The target was the homolog to phage PhiH1 repressor protein from Halobacterium hubeiense, and the binder was a nanobody, numbered sequentially along the chain shown.

Target sequence: MAERVPWLRPVDYDILEWLSRHDDVEEGFRVTPSTISANLDYHSRYISERTKKLAKAGFLYRLDGPKYRLTDLGRKLLDSNLSEDDVPPEPSPDSE

Starting binder sequence: QVQLVESGGGLVQPGGSLRLSCAASGSIDIWSYMGWYRQAPGKQRELVAHIIAVNYTIYADSVKGRFTISRDNAKNTVYLQMNSLKPEDTAVYYCNELPFNDDYDDDDDNAVIHSWGQGTQVTVSS

Everything below, structures and outcomes alike, was computed rather than measured, and no effect has been tested at the bench.

## Variant 1: Ile52→Thr

Ile52 sat in the binder's CDR2, where its nonpolar side chain lay against the target's Tyr61. The mutation put a smaller, more polar residue there.

As for Ile52→Thr, the binder ended up binding better by prediction, and the mutation was carried forward. Thr52 itself had no lasting contact with the target. The whole binder resettled instead: Ile30 came to rest on the target's Asp94 and Asp106 on Pro33, while Tyr56 let go of Leu73. The lost contact at position 52 does not explain the gain, which may have come from the new placement.

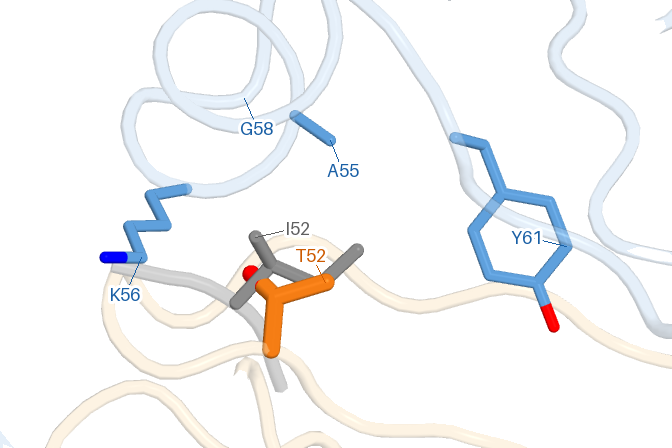
Close-up of Ile52→Thr with the target's Ala55, Lys56, Gly58 and Tyr61; the old side chain is gray, the new one orange and the target's residues blue. Only one of the repeated predictions is pictured each time, with dashes for its possible hydrogen bonds; the text follows the consensus of the predictions, so the two can differ.

## Variant 2: Tyr56→Arg with Asp102→His

Two loops changed together. Tyr56, in CDR2, rested on the target's Thr71. Asp102, in CDR3, formed a salt bridge with the target's Lys56.

The predicted effect of Tyr56→Arg plus Asp102→His on binding was strongly negative, and the incumbent stayed. The model did not settle on a trustworthy placement for this variant, so no new contacts can be read from it. One likely factor is that histidine lacks the full negative charge that aspartate offered Lys56, but the pair cannot be separated here.

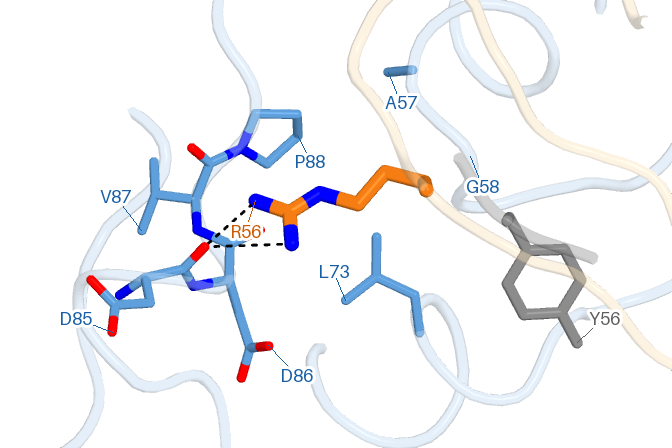
Close-up of Tyr56→Arg with the target's Ala57, Gly58, Leu73, Asp85, Asp86, Val87 and Pro88.

## Variant 3: Pro99→Met

Pro99, in CDR3, made only light contact with the target's Arg62. Methionine is longer and more flexible, and it frees the backbone from proline's ring.

With Pro99→Met, the binder was predicted to hold the target more firmly, and the design with Met99 became the incumbent. Met99 found no lasting partner of its own. The binder shifted again: Trp31 now lay against Pro89, and the backbones of Asn101 and Asp106 hydrogen-bonded to Lys52 and Ser48. In exchange, Trp31 lost a hydrogen bond to the backbone of Ser92, and His114 lost one to Asp64. Any benefit was therefore probably indirect, perhaps through a loop no longer constrained by proline.

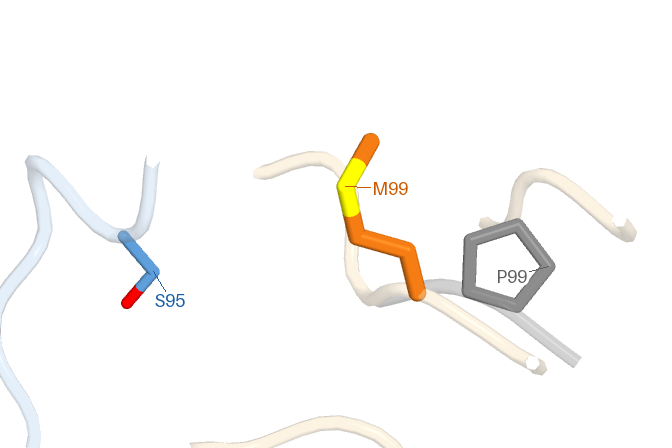
Close-up of Pro99→Met with the target's Ser95.

## Variant 4: Asp29→Thr with Asp102→Pro

Asp29, in CDR1, just brushed the target's Ser95. Asp102, in CDR3, again held Lys56 through a salt bridge.

All told, the Asp29→Thr, Asp102→Pro variant was predicted to bind the target more weakly, and neither mutation was kept. Thr29 had no lasting contact, and Pro102 only grazed Lys52, Pro93 and Asp94. Proline has no charge to offer Lys56, which probably contributed, although the two mutations were not tried apart.

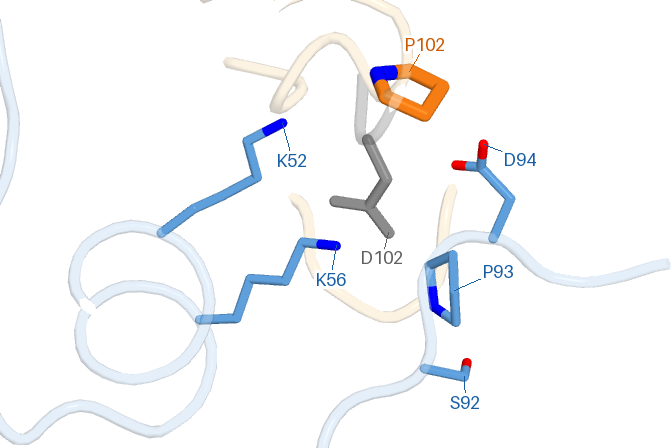
Close-up of Asp102→Pro with the target's Lys52, Lys56, Ser92, Pro93 and Asp94.

## Variant 5: Asn101→Asp with Ala111→Gly

Both positions lie in CDR3. Asn101 hydrogen-bonded to the target's Lys52 through its backbone, so its side chain was not the part making that bond. Ala111 lightly touched Lys52 and Arg62.

The Asn101→Asp, Ala111→Gly variant was predicted to gain affinity for the target, and both mutations were carried forward. Asp101 kept the backbone bond to Lys52, though its negative charge now sat near that of the target's Asp94. Gly111 touched only Lys52. Nearby, Asp107 gained a hydrogen bond to Ser34, while Asp106 lost its bond to Ser48. These mixed changes do not clearly explain the gain, nor do they show which mutation mattered.

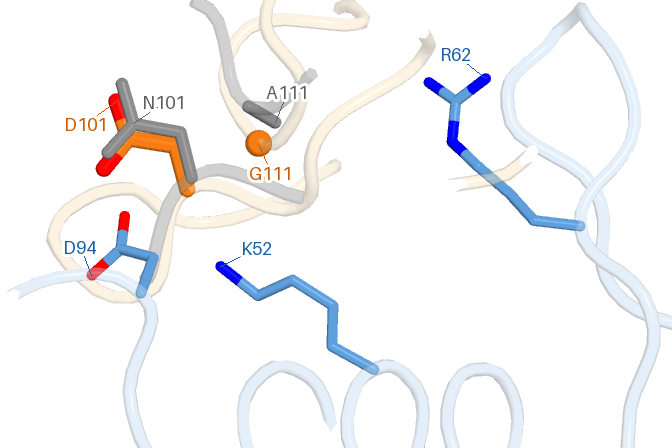
Close-up of Asn101→Asp and Ala111→Gly with the target's Lys52, Arg62 and Asp94.

## Variant 6: Tyr56→Arg

This mutation returned without a partner. In the incumbent, Tyr56 lay against the target's Thr71 and hydrogen-bonded to Arg69.

Our calculations indicated that Tyr56→Arg disfavored complex formation with the target, so Tyr56 stayed. Arg56 did reach new partners, resting on Leu73 and forming a salt bridge with Asp86. Against that, the binder lost the Arg69 bond, and in CDR3 Asp105 and Asp106 both gave up contacts with Ser48. The new salt bridge apparently did not repay those losses in this setting, where position 52 was threonine.

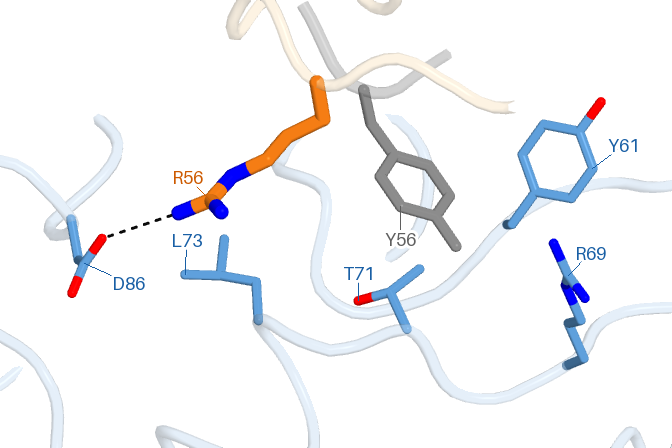
Close-up of Tyr56→Arg with the target's Tyr61, Arg69, Thr71, Leu73 and Asp86.

## Variant 7: Tyr33→Phe

Tyr33, in CDR1, lay against the target's Tyr61 and Arg62, and its side chain hydrogen-bonded to the backbone of Arg62. Phenylalanine keeps the ring but drops the hydroxyl.

As for Tyr33→Phe, the binder ended up binding worse in the predictions, and the incumbent was unchanged. Phe33 still covered Tyr61 and Arg62 and also met Ala55, but the hydrogen bond was gone. Its loss is the likeliest reason, since the aromatic contact survived.

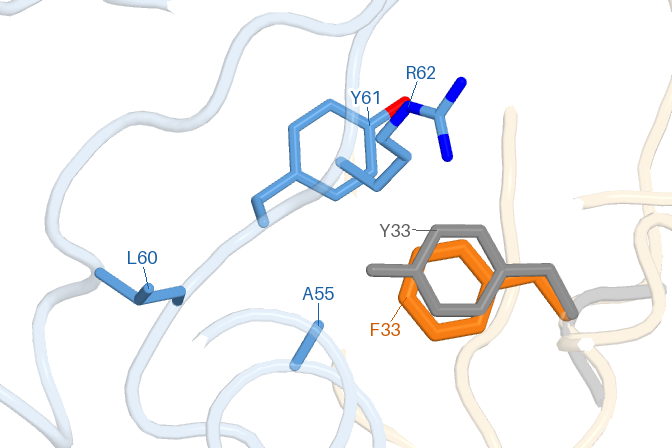
Close-up of Tyr33→Phe with the target's Ala55, Leu60, Tyr61 and Arg62.

## Variant 8: Phe100→Tyr

Phe100, in CDR3, sat among the target's Lys52, Ala55, Lys56 and Arg62. The mutation added a single hydroxyl to its ring.

The predicted effect of Phe100→Tyr on binding was strongly negative, and Phe100 was retained. Tyr100 kept its contact with Lys56 and Arg62 but lost Lys52 and Ala55, and Tyr33 no longer rested on Arg62. The likely reason is that the extra polar group did not suit a spot that phenylalanine's plain ring had filled.

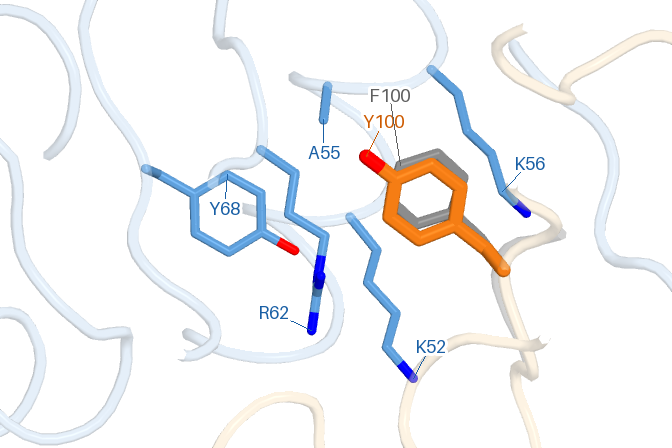
Close-up of Phe100→Tyr with the target's Lys52, Ala55, Lys56, Arg62 and Tyr68.

## Variant 9: Trp31→Val with Leu98→Asp

Trp31, in CDR1, spread over the target's Lys56, Pro89, Glu90 and Pro91 and hydrogen-bonded to Ser92. Leu98, at the start of CDR3, lightly touched Arg62.

With Trp31→Val and Leu98→Asp, the binder was predicted to hold the target much less firmly, and neither mutation was kept. The model gave no dependable placement, so the new contacts are unknown. Valine is far smaller than tryptophan and cannot hydrogen-bond through its side chain, which plausibly cost much of the contact with Pro89 to Ser92. The share due to Asp98 remains open.

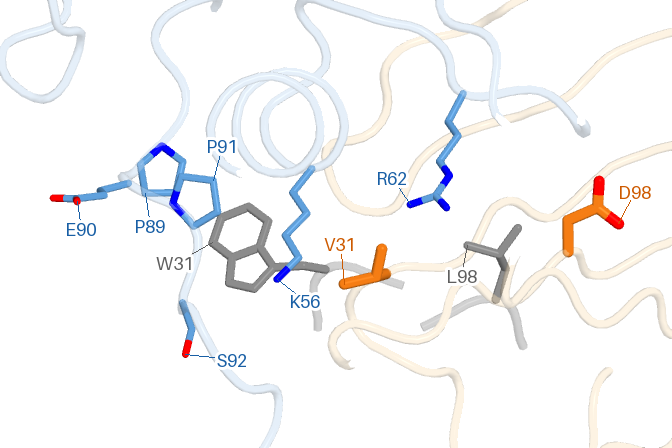
Close-up of Trp31→Val and Leu98→Asp with the target's Lys56, Arg62, Pro89, Glu90, Pro91 and Ser92.

## Variant 10: Leu98→Asn

Here Leu98, with its light touch on the target's Arg62, was changed alone to a polar residue of similar size.

All told, the Leu98→Asn variant was predicted to bind the target more weakly, and the incumbent stood. Asn98 actually gained a hydrogen bond to Arg62. Elsewhere, though, Trp31 came away from Pro89, and the backbone of Tyr104 lost its bond to Lys52. A polar side chain was probably a poor replacement for leucine here, even with a bond of its own.

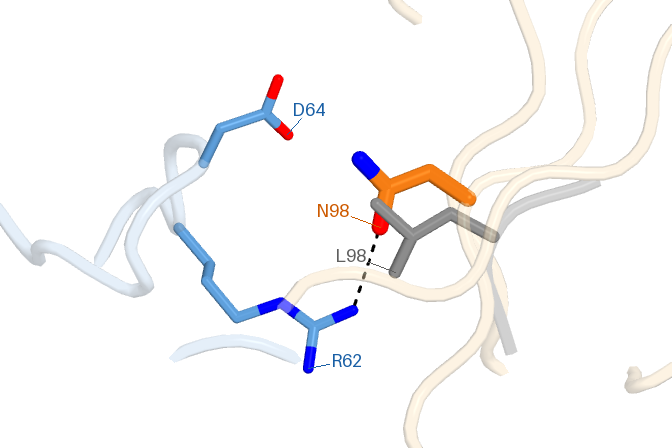
Close-up of Leu98→Asn with the target's Arg62 and Asp64.

## Variant 11: Tyr33→Trp with Asp102→Gln

Tyr33 held the target's Tyr61 and Arg62 as before, including the bond to Arg62's backbone. Asp102 bridged to Lys56 and hydrogen-bonded to the backbone of Asp94, despite the like charge of Asp94's side chain.

The Tyr33→Trp, Asp102→Gln variant was predicted to lose a great deal of affinity for the target, and both mutations were dropped. Trp33 covered Ala55, Tyr61 and Arg62 without the hydrogen bond. Gln102 made only loose contact with several residues, including Lys52 and Lys56. Glutamine is neutral, so the lost salt bridge probably hurt, as may have the bond lost at position 33.

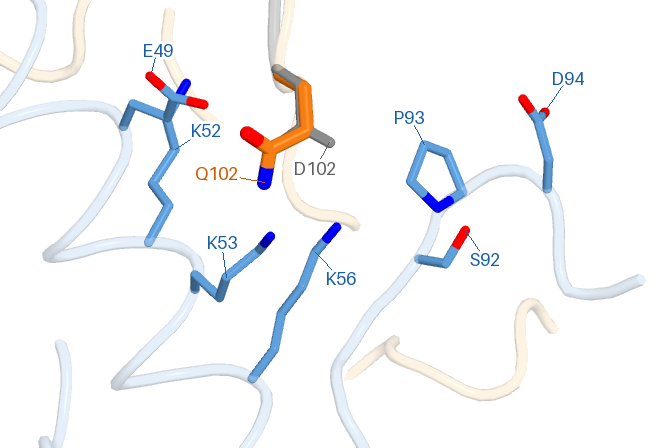
Close-up of Asp102→Gln with the target's Glu49, Lys52, Lys53, Lys56, Ser92, Pro93 and Asp94.

## Variant 12: Asp101→Trp

Asp101 hydrogen-bonded to the target's Lys52 through its backbone, while its side chain lay near the like-charged Asp94.

Our calculations indicated that Asp101→Trp disfavored complex formation with the target, and Asp101 was kept. Trp101 preserved the backbone bond and rested on Glu96, and Asp102 added a salt bridge with Lys52. But Tyr104 lost its backbone bond to Lys52, and Asp105 moved off Ser48. The bulk of tryptophan may have disturbed the neighboring loop.

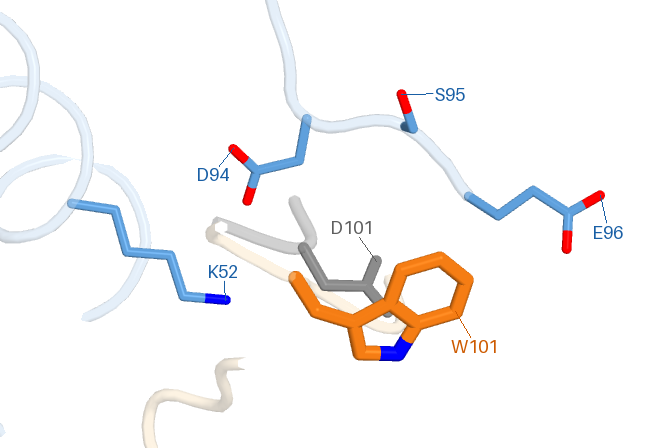
Close-up of Asp101→Trp with the target's Lys52, Asp94, Ser95 and Glu96.

## Variant 13: Leu98→Met

Leu98 was changed once more, this time to another nonpolar residue. Its contact with the target's Arg62 was still slight.

As for Leu98→Met, the binder ended up binding about as well as before, by prediction, and the incumbent was left in place. Met98 lay more fully against Arg62, while Asp102 lost its packing against Asp94. The similar nonpolar character of the two side chains probably accounts for the small effect.

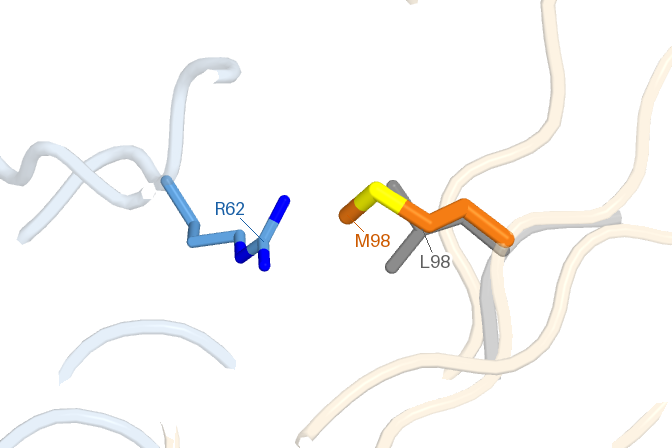
Close-up of Leu98→Met with the target's Arg62.

## Variant 14: Ile58→Phe

Ile58, in CDR2, rested on the target's Tyr61. Phenylalanine offered a larger, aromatic surface.

The predicted effect of Ile58→Phe on binding was neutral, and Ile58 remained. Phe58 also rested on Tyr61, and Asp109 came against Gly65, though close to the like-charged Asp64. Either nonpolar side chain seemingly served against the tyrosine.

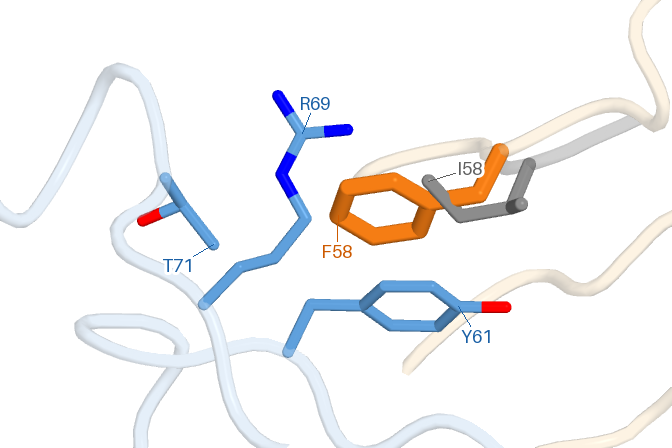
Close-up of Ile58→Phe with the target's Tyr61, Arg69 and Thr71.

## Variant 15: Asp29→Phe with Asp107→Met

Asp29, in CDR1, had no lasting contact with the target. Asp107, in CDR3, hydrogen-bonded to the target's Ser34.

With Asp29→Phe and Asp107→Met, the binder was predicted to hold the target just as firmly, and the incumbent was not replaced. Phe29 came to rest on Asp94, and Met107 on Pro33, Ser34, Ser44 and Ser48. The added contact surface may simply have offset the lost hydrogen bond, though separate effects of the two mutations could be hidden in the sum.

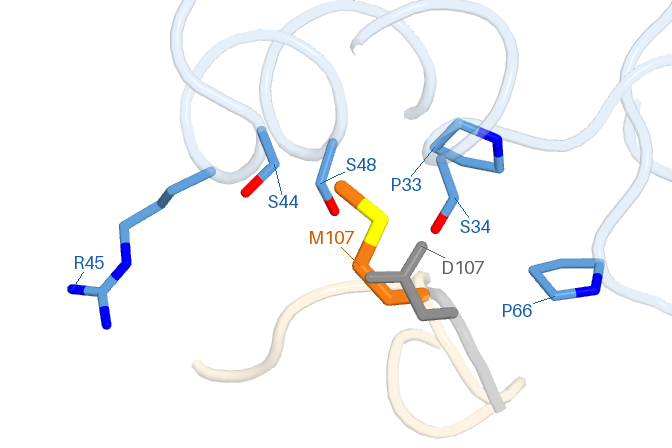
Close-up of Asp107→Met with the target's Pro33, Ser34, Ser44, Arg45, Ser48 and Pro66.

## Variant 16: Thr52→Ile with Tyr56→Arg

This variant restored the original isoleucine at position 52 and paired it with Arg56. Thr52 had barely met the target's Tyr61; Tyr56 rested on Thr71 and hydrogen-bonded to Arg69.

All told, the Thr52→Ile, Tyr56→Arg variant was predicted to bind the target more strongly, and both mutations were carried forward. Ile52 lay against Tyr61 again, while Arg56 rested on Leu73 and bridged to Asp86. Tyr33 also hydrogen-bonded to the backbone of Ala55. Arg56 had made the same contacts beside Thr52 in a weaker variant, so Ile52 made the difference between those two, probably through its nonpolar contact with Tyr61.

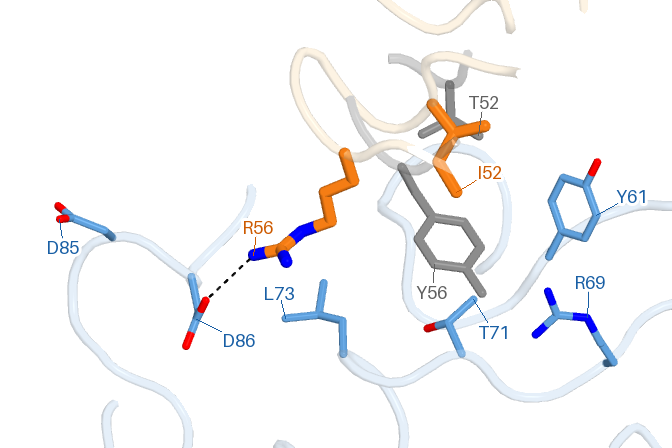
Close-up of Thr52→Ile and Tyr56→Arg with the target's Tyr61, Arg69, Thr71, Leu73, Asp85 and Asp86.

## Variant 17: Arg56→Tyr

The new arginine was reverted while Ile52 stayed. Arg56 had been resting on the target's Leu73 and holding Asp86 through a salt bridge.

The Arg56→Tyr variant was predicted to lose affinity for the target, and Arg56 was kept. Tyr56 touched Thr71, Asp72 and Leu73 and hydrogen-bonded to the backbone of Asp72. That apparently did not make up for the lost salt bridge, so Arg56 was favored when Ile52 was beside it.

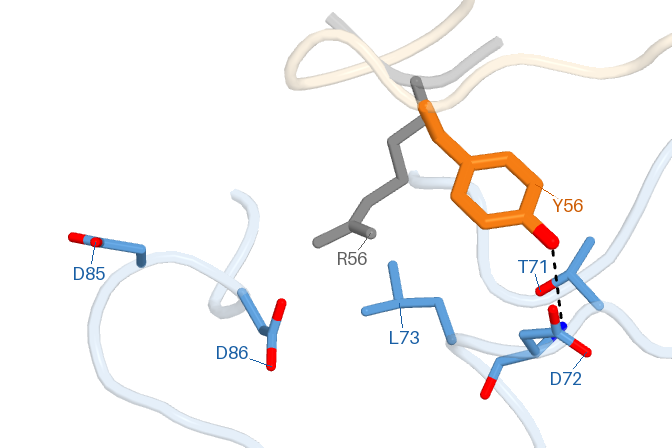
Close-up of Arg56→Tyr with the target's Thr71, Asp72, Leu73, Asp85 and Asp86.

## Variant 18: Tyr33→Lys

Tyr33 now hydrogen-bonded to the backbones of the target's Ala55 and Arg62 and lay against Tyr61 and Arg62. Lysine replaced its ring with a flexible, positively charged chain.

Our calculations indicated that Tyr33→Lys strongly disfavored complex formation with the target, and the incumbent was retained. No reliable placement emerged, so no new contacts can be described. Losing the aromatic ring and bringing a positive charge toward Arg62 are the probable reasons.

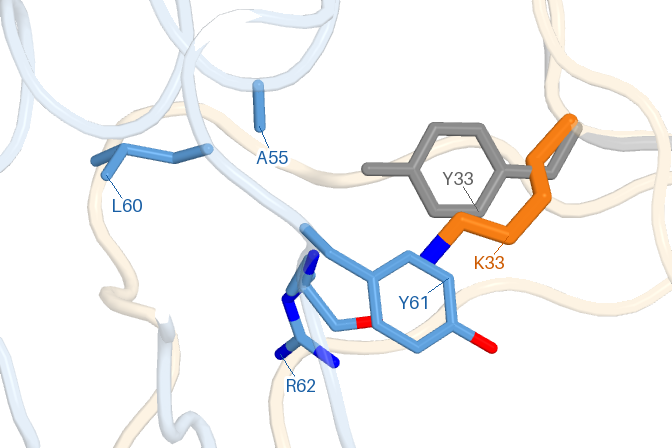
Close-up of Tyr33→Lys, with the variant laid onto the earlier design's pose, and the target's Ala55, Leu60, Tyr61 and Arg62.

## The best design

The best design was the one with Ile52 and Arg56 together, predicted to bind far better than the start. It differed from the starting binder by Tyr56→Arg, Pro99→Met, Asn101→Asp and Ala111→Gly; position 52 had returned to isoleucine.

Final binder sequence: QVQLVESGGGLVQPGGSLRLSCAASGSIDIWSYMGWYRQAPGKQRELVAHIIAVNRTIYADSVKGRFTISRDNAKNTVYLQMNSLKPEDTAVYYCNELMFDDDYDDDDDNGVIHSWGQGTQVTVSS

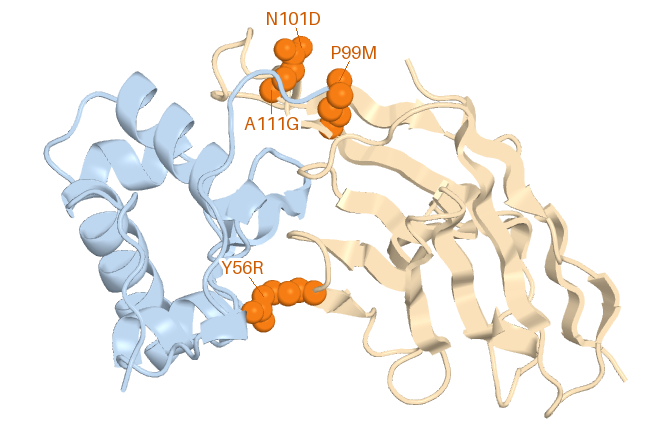
The whole final complex, with the target pale blue, the binder pale orange and the side chains that differ from the start shown as orange spheres.

## What this target wants from a binder

The predictions favor aromatic side chains at three binder positions. Tyr33 needs both its ring, for the target's Tyr61 and Arg62, and its hydroxyl, for backbone hydrogen bonds; Phe, Trp and Lys all fared worse, though Trp was tried only alongside another mutation. Phe100 should stay free of a hydroxyl. Trp31 covers Lys56 and the stretch from Pro89 to Pro91, and a small replacement looks risky, though that too was tested only in a pair.

Against the target's Tyr61, nonpolar residues suit position 58, where Ile and Phe were equivalent. Positions 52 and 56 should be chosen together: Arg56, facing Leu73 and Asp86, was favored beside Ile52 but not beside Thr52. Position 98 is best left nonpolar, as Leu or Met.

An acid at position 102 fits the target's Lys56. Every variant without it was predicted to be weaker, but always with a second mutation present. At position 101, Asp was favored over Trp, while its advantage over Asn was never separated from Ala111→Gly. Met99 was favored over Pro99 for reasons its own contacts do not reveal.

The main things to avoid are trading away a matched charge or a buried ring, and assuming that one new hydrogen bond or salt bridge will pay for contacts lost elsewhere.